Side-chain substitutions in a nanobody against a Bacillaceae TPP-binding domain protein

The target is a thiamine pyrophosphate (TPP) enzyme TPP-binding domain-containing protein from Bacillaceae, and the sequence may cover only one domain. The site spans strands, helices and connecting loops, with both hydrophobic and charged side chains.

Target sequence: MMSRMDALKVLYTYTENIPVISSCGNTSREWASLGRRDNHLYMVDTMGLTPSVAIGVSLAIEDSGFKKCIGIEGDGGVLMNPNSLASASYLQPEKWLLIVFDNGCFGSTGGQTSFASKIDIAGVARGFQLETLAVDNLEDFEKAVVTGLEAEGPFVIHAKINQENHKATFINDDPAVLAYKFSSFIEGEK

Starting nanobody (VHH) sequence: QVQLQESGGGLVQAGGSLRLSCAASGYSSSTDFVAWYRQAPGKEREFVAAITWSGKTSYADSVKGRFTISRDNAKNTVYLQMNSLKPEDTAVYYCAAFDSSGRYSKLYWGQGTQVTVSS

Predicted complex (target, then binder):
């Protein structure tokens, strides 16, 4: 079973000029550790908003040369705000690609959150009428990414990952500065 | 288990047309995503066109306006209509499908069909 970092390394090679919104916490830290880019927005404070921010960006870039906006979210973030999936289904943002990393998180031996590990995230996305691929290995993940970048959205990739975390530097930037750099990049590229 | 069989390749003059077919056996109609890829000699396999279960289509820039992907769910078959063919379209064309009937999507490839466009 692939790690989140291994999957992010694969994704990074496809995203040189693609807008990417990464969810807060370890996902943003690991993503930023691969090399910061002005076209990548590292969320630093609020869980569950990444899919919605990506919807907004996808609509804002409809008339631009950008082919996609990618949101990177965890299973917990999706479960915290599943209404973002309803918004994607209603608005049909053609440039929206959501990648959900699912580690089953909170421990097979804990008592807490064992119910979260039993939820079929890909099934939830499909229940919101979203085209979804579910993968559990790196080769299939890369193929799903290539597919999602070429296919008309809305599109979801559910990627099952292990529970490894790569140690990465905290993101200490002012969130307003991160947002300004990102929006300036999007506007400057048309 | 899904098996994919391409057909319809061949030799055609530049400006001509061909229609490729990708027939699936064991194919689930409820979750399938199907794409055409091509590989010219000495080059990497590249995306050509895709169609979702709902009928949304996508095309590589190099084929937009010339190629049309479609599906017949009753026959479990996806088609690629290729018009205004150019010598640069010469390649082996592969059908690829994600079967999402299980918990995880499984990727299947066909064997490929040769398309040769003569000038």
């Amino acid at each position: 079973m692939m790690s989140r970092m291994d999957a992010l390394k694969v994704l990074y090679t496809y995203t040189e000029n693609i807008p990417v919104i990464s969810s807060c916490g370890n996902t943003s830290r690991e993503w930023a550790s691969l090399g910061r880019r002005d076209n990548h927005l590292y969320m630093v404070d609020t869980m569950g908003l990444t899919p919605s921010v990506a919807i907004g960006v996808s609509l804002a870039i409809e008339d631009s040369g950008f082919k996609k906006c990618i949101g990177i979210e965890g299973d917990g973030g999706v479960l915290m705000n599943p209404n973002s999936l309803a918004s994607a289904s209603y608005l049909q943002p053609e440039k929206w690609l959501l990648i959900v990393f699912d580690n089953g998180c909170f421990g097979s031996t804990g008592g807490q959150t064992s119910f979260a590990s039993k939820i079929d995230i890909a099934g939830v996305a499909r229940g919101f009428q979203l085209e979804t691929l579910a993968v559990d290995n790196l080769e299939d993940f890369e193929k799903a990414v290539v597919t999602g970048l070429e296919a008309e959205g809305p599109f979801v990739i559910h990627a099952k990952i292990n529970q490894e975390n790569h140690k990465a530097t905290f993101i200490n930037d002012d969130p307003a500065v991160l947002a300004y750099k990102f929006s300036s990049f999007i506007e400057g590229e048309k | 288990q899904v098996q994919l069989q391409e057909s319809g390749g061949g030799l055609v003059q530049a400006g001509g047309s061909l229609r490729l077919s990708c027939a699936a056996s064991g194919y689930s109609s409820s979750t399938d995503f199907v794409a055409w890829y091509r590989q010219a000699p000495g080059k990497e396999r590249e995306f050509v066109a895709a169609i979702t279960w709902s009928g949304k289509t996508s095309y590589a820039d190099s084929v937009k306006g010339r190629f049309t992907i479609s599906r017949d769910n009753a026959k479990n078959t996806v088609y690629l209509q290729m018009n205004s063919l150019k010598p640069e379209d010469t390649a082996v064309y592969y059908c690829a499908a994600f079967d999402s009937s299980g918990r995880y999507s499984k990727l299947y490839w066909g064997q490929g069909t040769q398309v040769t466009v003569s000038s």

All structures and binding outcomes here are computed rather than measured. Numbering is sequential along each chain, with no antibody scheme, and residues belong to the binder unless marked as the target's. Each trial is compared with the template, the best design up to that point.

Trial 1 makes two CDR3 substitutions, S100T and R103Y, and is predicted to diminish binding. S100 lies at the fringe of target R126, T132 and L133, while R103 forms a salt bridge with target D120. Tyrosine cannot keep that charge pairing and threonine adds a branch, but the variant has no reliable pose and neither effect is isolated.

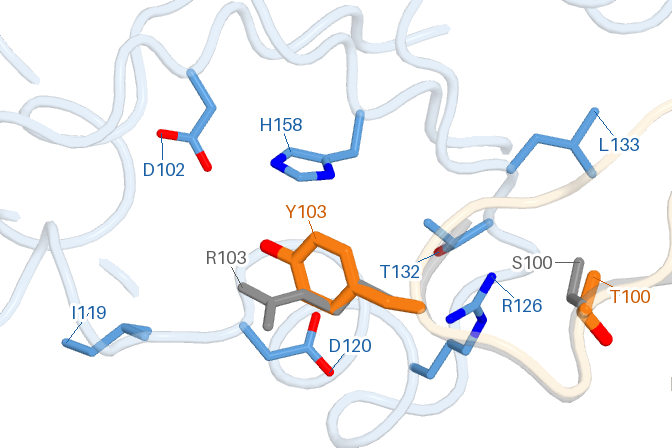
S100T and R103Y near target D120, R126 and L133, with old side chains in gray, new ones in orange and target residues in blue. In every panel, a dashed line is a polar contact in that particular model; the description keeps to bonds found in a majority of the models.

In trial 2, S58I in CDR2 and Y104K in CDR3 are together predicted to be severely damaging. S58 hydrogen-bonds to the backbone of target E150 and E152, and Y104 rests against target A134, V135, D136 and K160. Isoleucine has no hydroxyl, and lysine replaces a ring with a positive charge near target K160. Either could explain why no convincing complex emerges.

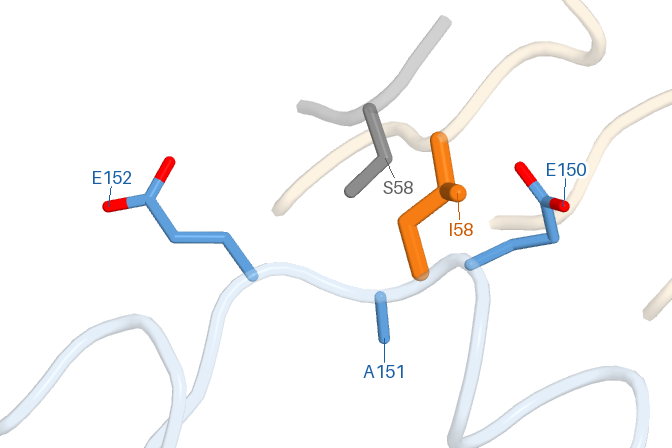
S58I beside target E150, A151 and E152.

Trial 3, S100W alone, is predicted to diminish binding sharply. The serine only grazes the target, yet the tryptophan variant cannot be placed with confidence. Light contact evidently does not make a position free to change, perhaps because serine suits the local shape of CDR3.

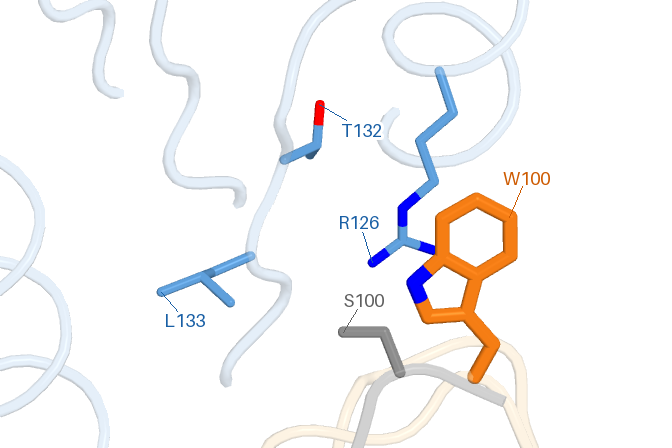
S100W near target R126, T132 and L133.

S100D, in trial 4, is predicted to be damaging. Aspartate might be expected to pair with nearby target R126, but no dependable pose supports this. A complementary charge appears not to make up for the loss of the small, neutral serine.

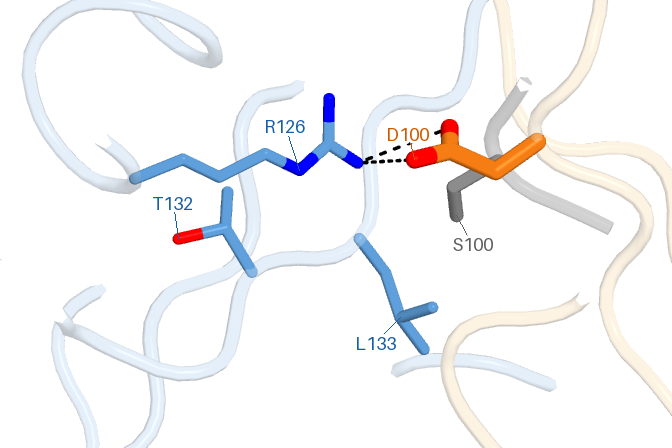
S100D with target R126, T132 and L133.

Trial 5 combines T52K and K56Y in CDR2 with F98Y in CDR3, and binding is predicted to diminish. In the template, T52 contacts target E131, K56 hydrogen-bonds to target Q92 and the backbone of target G153, and F98 lies against target L133 and K143. The variant's placement is uncertain, so the loss cannot be traced to any one of these sites.

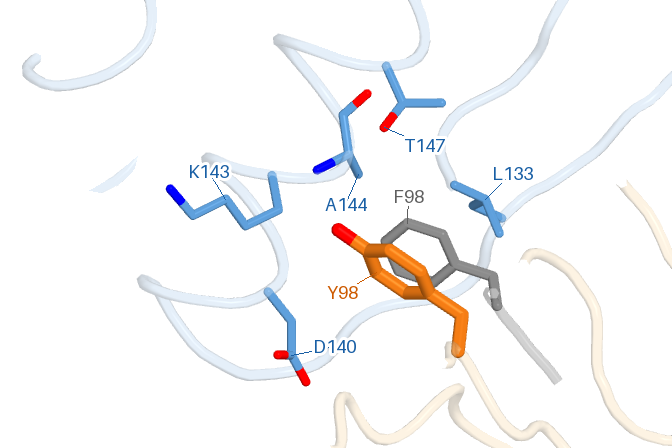
F98Y among target L133, K143, A144 and T147.

The CDR2 pair S54R and S58T, in trial 6, is predicted to be advantageous. S54 has no consistent partner, whereas R54 lies along target Q129 and hydrogen-bonds to its side chain and backbone. T58 keeps the bond to the backbone of target E152, and its packing shifts from target A151 to target E150. Arginine's longer reach plausibly contributes, although it is not tested alone. Both substitutions enter the template.

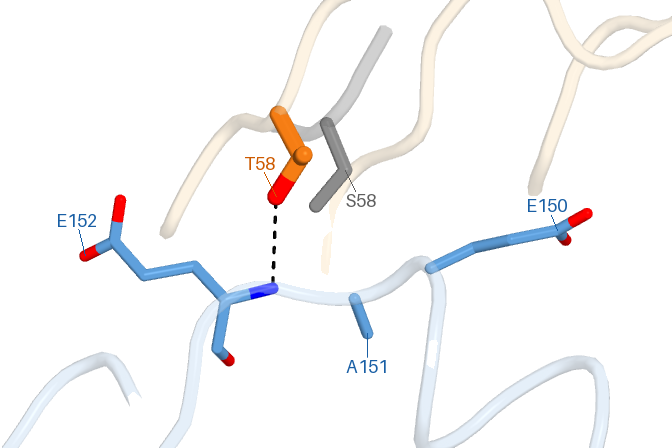
S58T next to target E150, A151 and E152.

Trial 7 introduces R54H in CDR2 with S100Y and L107D in CDR3, a set predicted to be highly damaging. Histidine may be too short to keep the bonds to target Q129, and tyrosine greatly enlarges position 100. Aspartate gives up the leucine surface that meets target K143, and despite offering an opposite charge, the variant has no reliable pose.

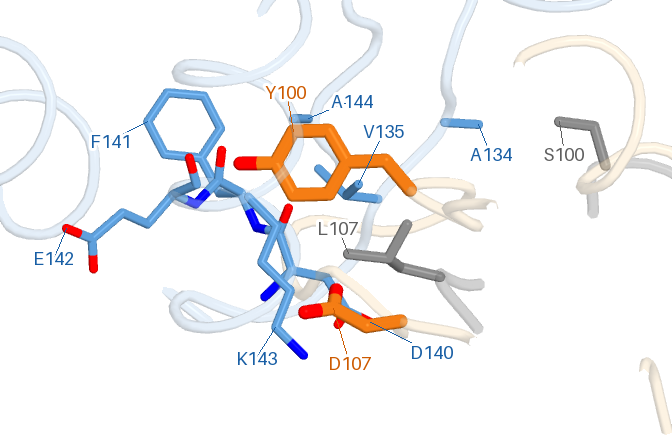
S100Y and L107D, overlaid on the template's pose, with target A134, D140 and K143.

In trial 8, the CDR3 substitution K106R is predicted to be tolerated, leaving binding about the same. K106 has no steady contact in this template, while R106 forms salt bridges with target D136 and D140, and S100 gains a hydrogen bond to target R126. The cost of desolvating these groups may offset their pairing. The template keeps K106.

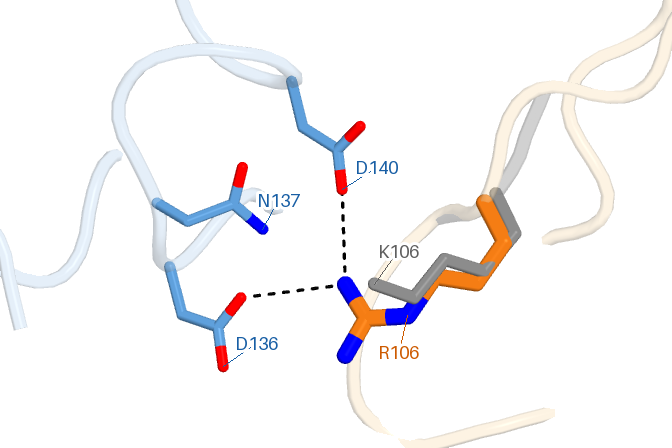
K106R facing target D136, N137 and D140.

Trial 9 pairs the reversion R54S with S100P and is predicted to diminish binding greatly. The arginine that engages target Q129 is removed, and proline restricts the CDR3 backbone. Because the starting design docks with S54, proline is the likelier reason that no clear pose forms, though this is an inference.

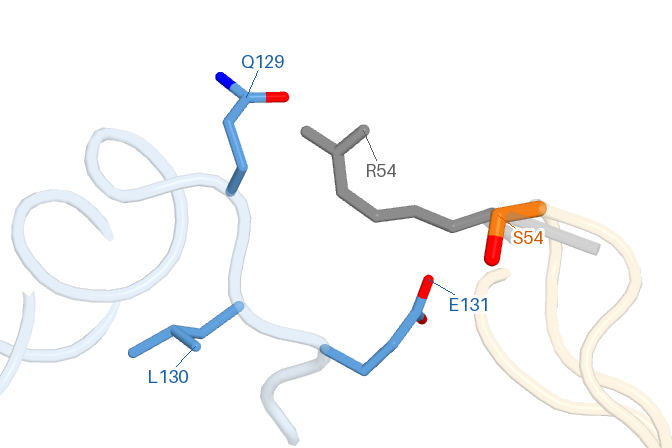
R54S beside target Q129, L130 and E131.

F98L and R103Y, both in CDR3, make up trial 10 and are predicted to be strongly damaging. F98 now contacts target L133, K143 and T147, whereas R103 only brushes target D120 and A134. Leucine may underfill the space the ring occupies, but the pose is unresolved, and R103Y also features in the unfavorable trial 1.

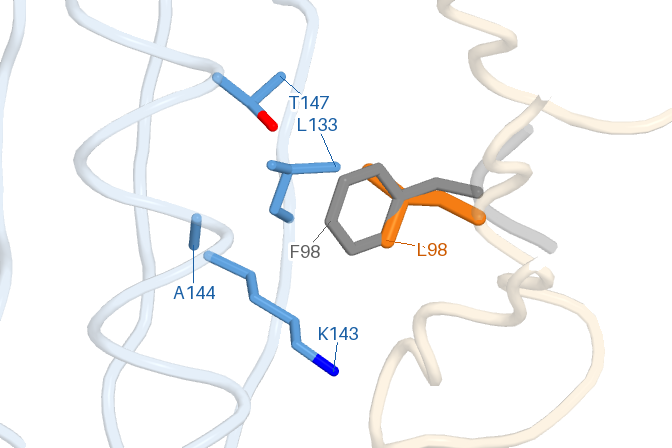
F98L among target L133, K143, A144 and T147.

Trial 11 places T52H and K56W in CDR2, and binding is predicted to diminish steeply. T52 sits against target E131, and K56 forms a hydrogen bond with target Q92 and a salt bridge with target E152. The variant lacks a credible pose, possibly because the rings crowd this region or the charge pair is lost.

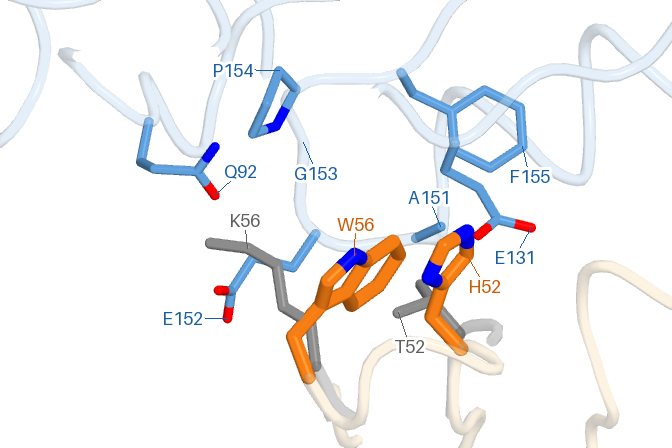
T52H and K56W, overlaid on the template's pose, near target Q92, E131 and E152.

Trial 12, the single CDR3 substitution F98W, is predicted to boost binding greatly. Tryptophan keeps the packing against target L133, K143 and T147, extends it to target A144, and adds a hydrogen bond to target T147. The larger indole appears to fill the space between strand and helix better, while its NH offers a donor that phenylalanine lacks. W98 is carried forward.

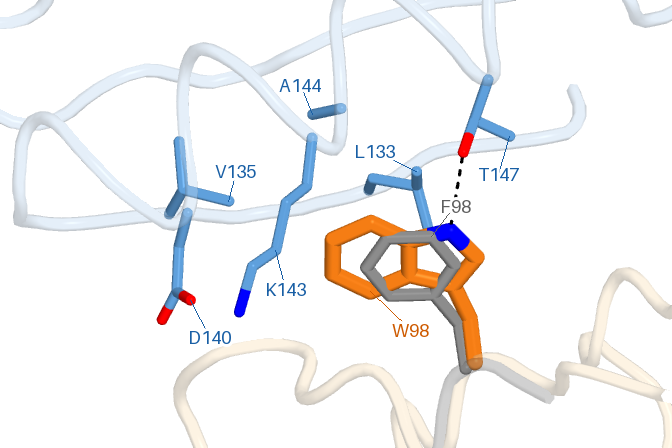
F98W with target L133, K143, A144 and T147.

In trial 13, F33I in CDR1 with T57L and T58S in CDR2 is predicted to be advantageous. F33 contacts target T147 and A151, whereas I33 meets target T147 and F155. The restored S58 packs against target A151 and keeps the bond to the backbone of target E150, but not that to target E152. Position 57 only skims target E152 before and after. Improved hydrophobic fit is plausible, but no single substitution can be credited. All three join the template.

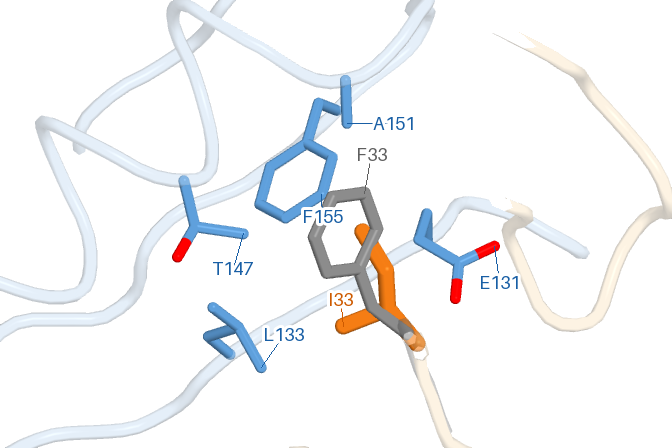
F33I near target T147, A151 and F155.

Trial 14 changes each CDR, with D32H, W53Y and R103G, and is predicted to be tolerated, with no clear change in binding. Positions 32 and 103 hardly reach the target in either form. Y53 keeps its backbone hydrogen bond to target E131 but loses tryptophan's other contacts there, while R54 gains a bond to the backbone of target Q129. The backbone interaction may be what matters most at position 53. The template is unchanged.

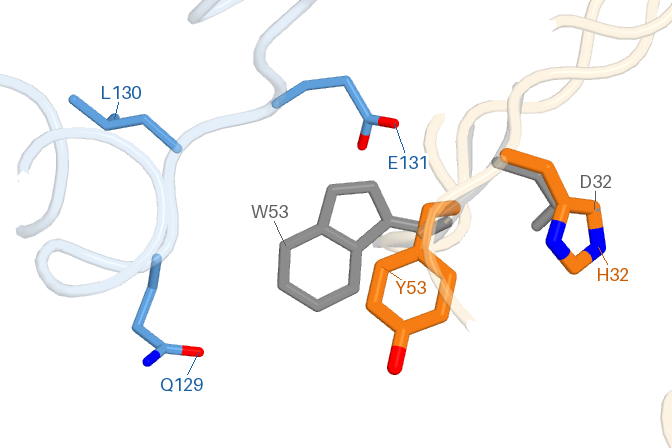
W53Y and D32H beside target Q129, L130 and E131.

The CDR3 substitutions W98M, S100R and Y104F, in trial 15, are predicted to be severely damaging. Methionine lacks the indole's broad face and its donor for target T147, arginine brings positive charge near target R126, and phenylalanine removes a hydroxyl from the ring beside target D136 and K160. With no trustworthy pose, their separate roles remain unknown.

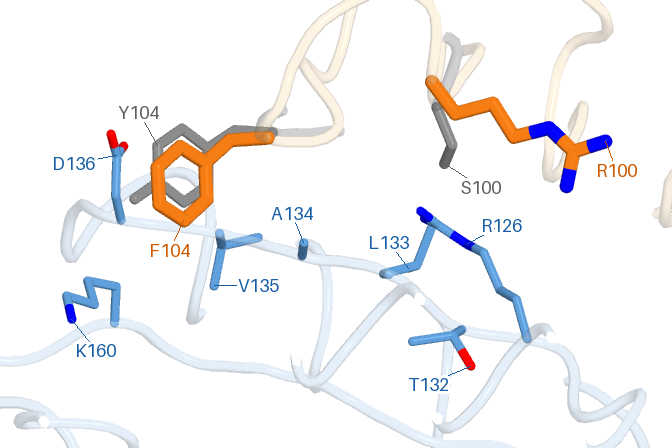
Y104F and S100R with target R126, L133, D136 and K160.

Trial 16 combines T52K, R54H and S100Y and is predicted to diminish binding heavily. K52 reaches the backbone of target E152 and P154 but loses threonine's hydrogen bond to target E131. H54 has no lasting contact, W53 loses its backbone bond to target E131, and the S58 bond moves from target E150 to target E152. Y100 does fit against target R126 and L133 and bonds to target E131, but these gains apparently cannot replace the CDR2 network. None of the substitutions is kept.

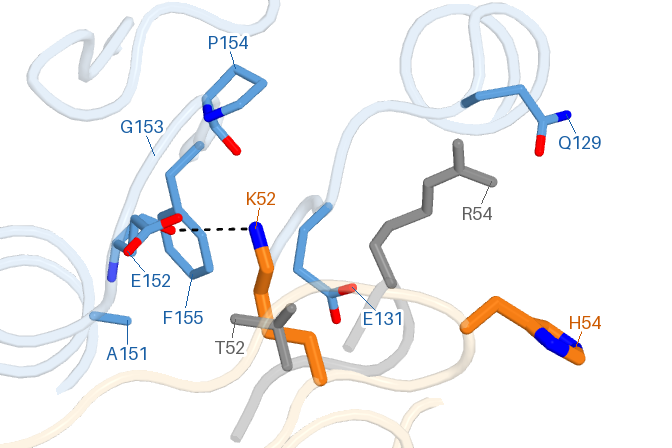
T52K and R54H near target Q129, E131, E152 and P154.

The best design is the template from trial 13. It differs from the start by F33I, S54R, T57L and F98W, which together are predicted to boost binding greatly, and its interface is modelled with confidence.

Final sequence: QVQLQESGGGLVQAGGSLRLSCAASGYSSSTDIVAWYRQAPGKEREFVAAITWRGKLSYADSVKGRFTISRDNAKNTVYLQMNSLKPEDTAVYYCAAWDSSGRYSKLYWGQGTQVTVSS

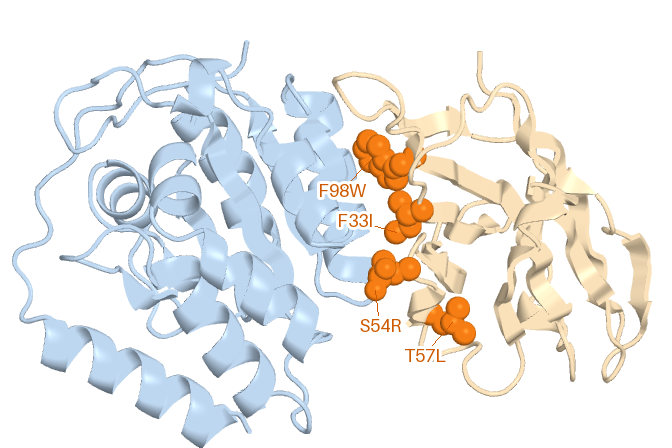
The final complex, with the target in pale blue, the binder in pale orange and side chains that differ from the start as orange spheres.

The predictions most clearly favor tryptophan at position 98, a large aromatic that covers target L133, K143, A144 and T147 and supplies a hydrogen bond. In the model, hydrophobic I33 and L107 and aromatic Y104 extend the packing, S105 pairs backbone to backbone with target A134, K106 pairs with target D140, and framework Y37 and F47 meet target E150. In CDR2 the favored arrangement is polar: compact hydroxyl residues at 52 and 58, long basic residues at 54 and 56 for target Q129, Q92 and E152, and backbone bonds from 53 and 54 to target E131.

Positions 32, 53, 103 and 106 allow some variation, but extra salt bridges from 106 bring no predicted gain. The predictions disfavor replacing S100 despite its light contact. They also disfavor bulkier residues at 52, aromatics at 56, non-aromatic residues at 98 and replacement of Y104 or L107, although that evidence comes only from combined substitutions.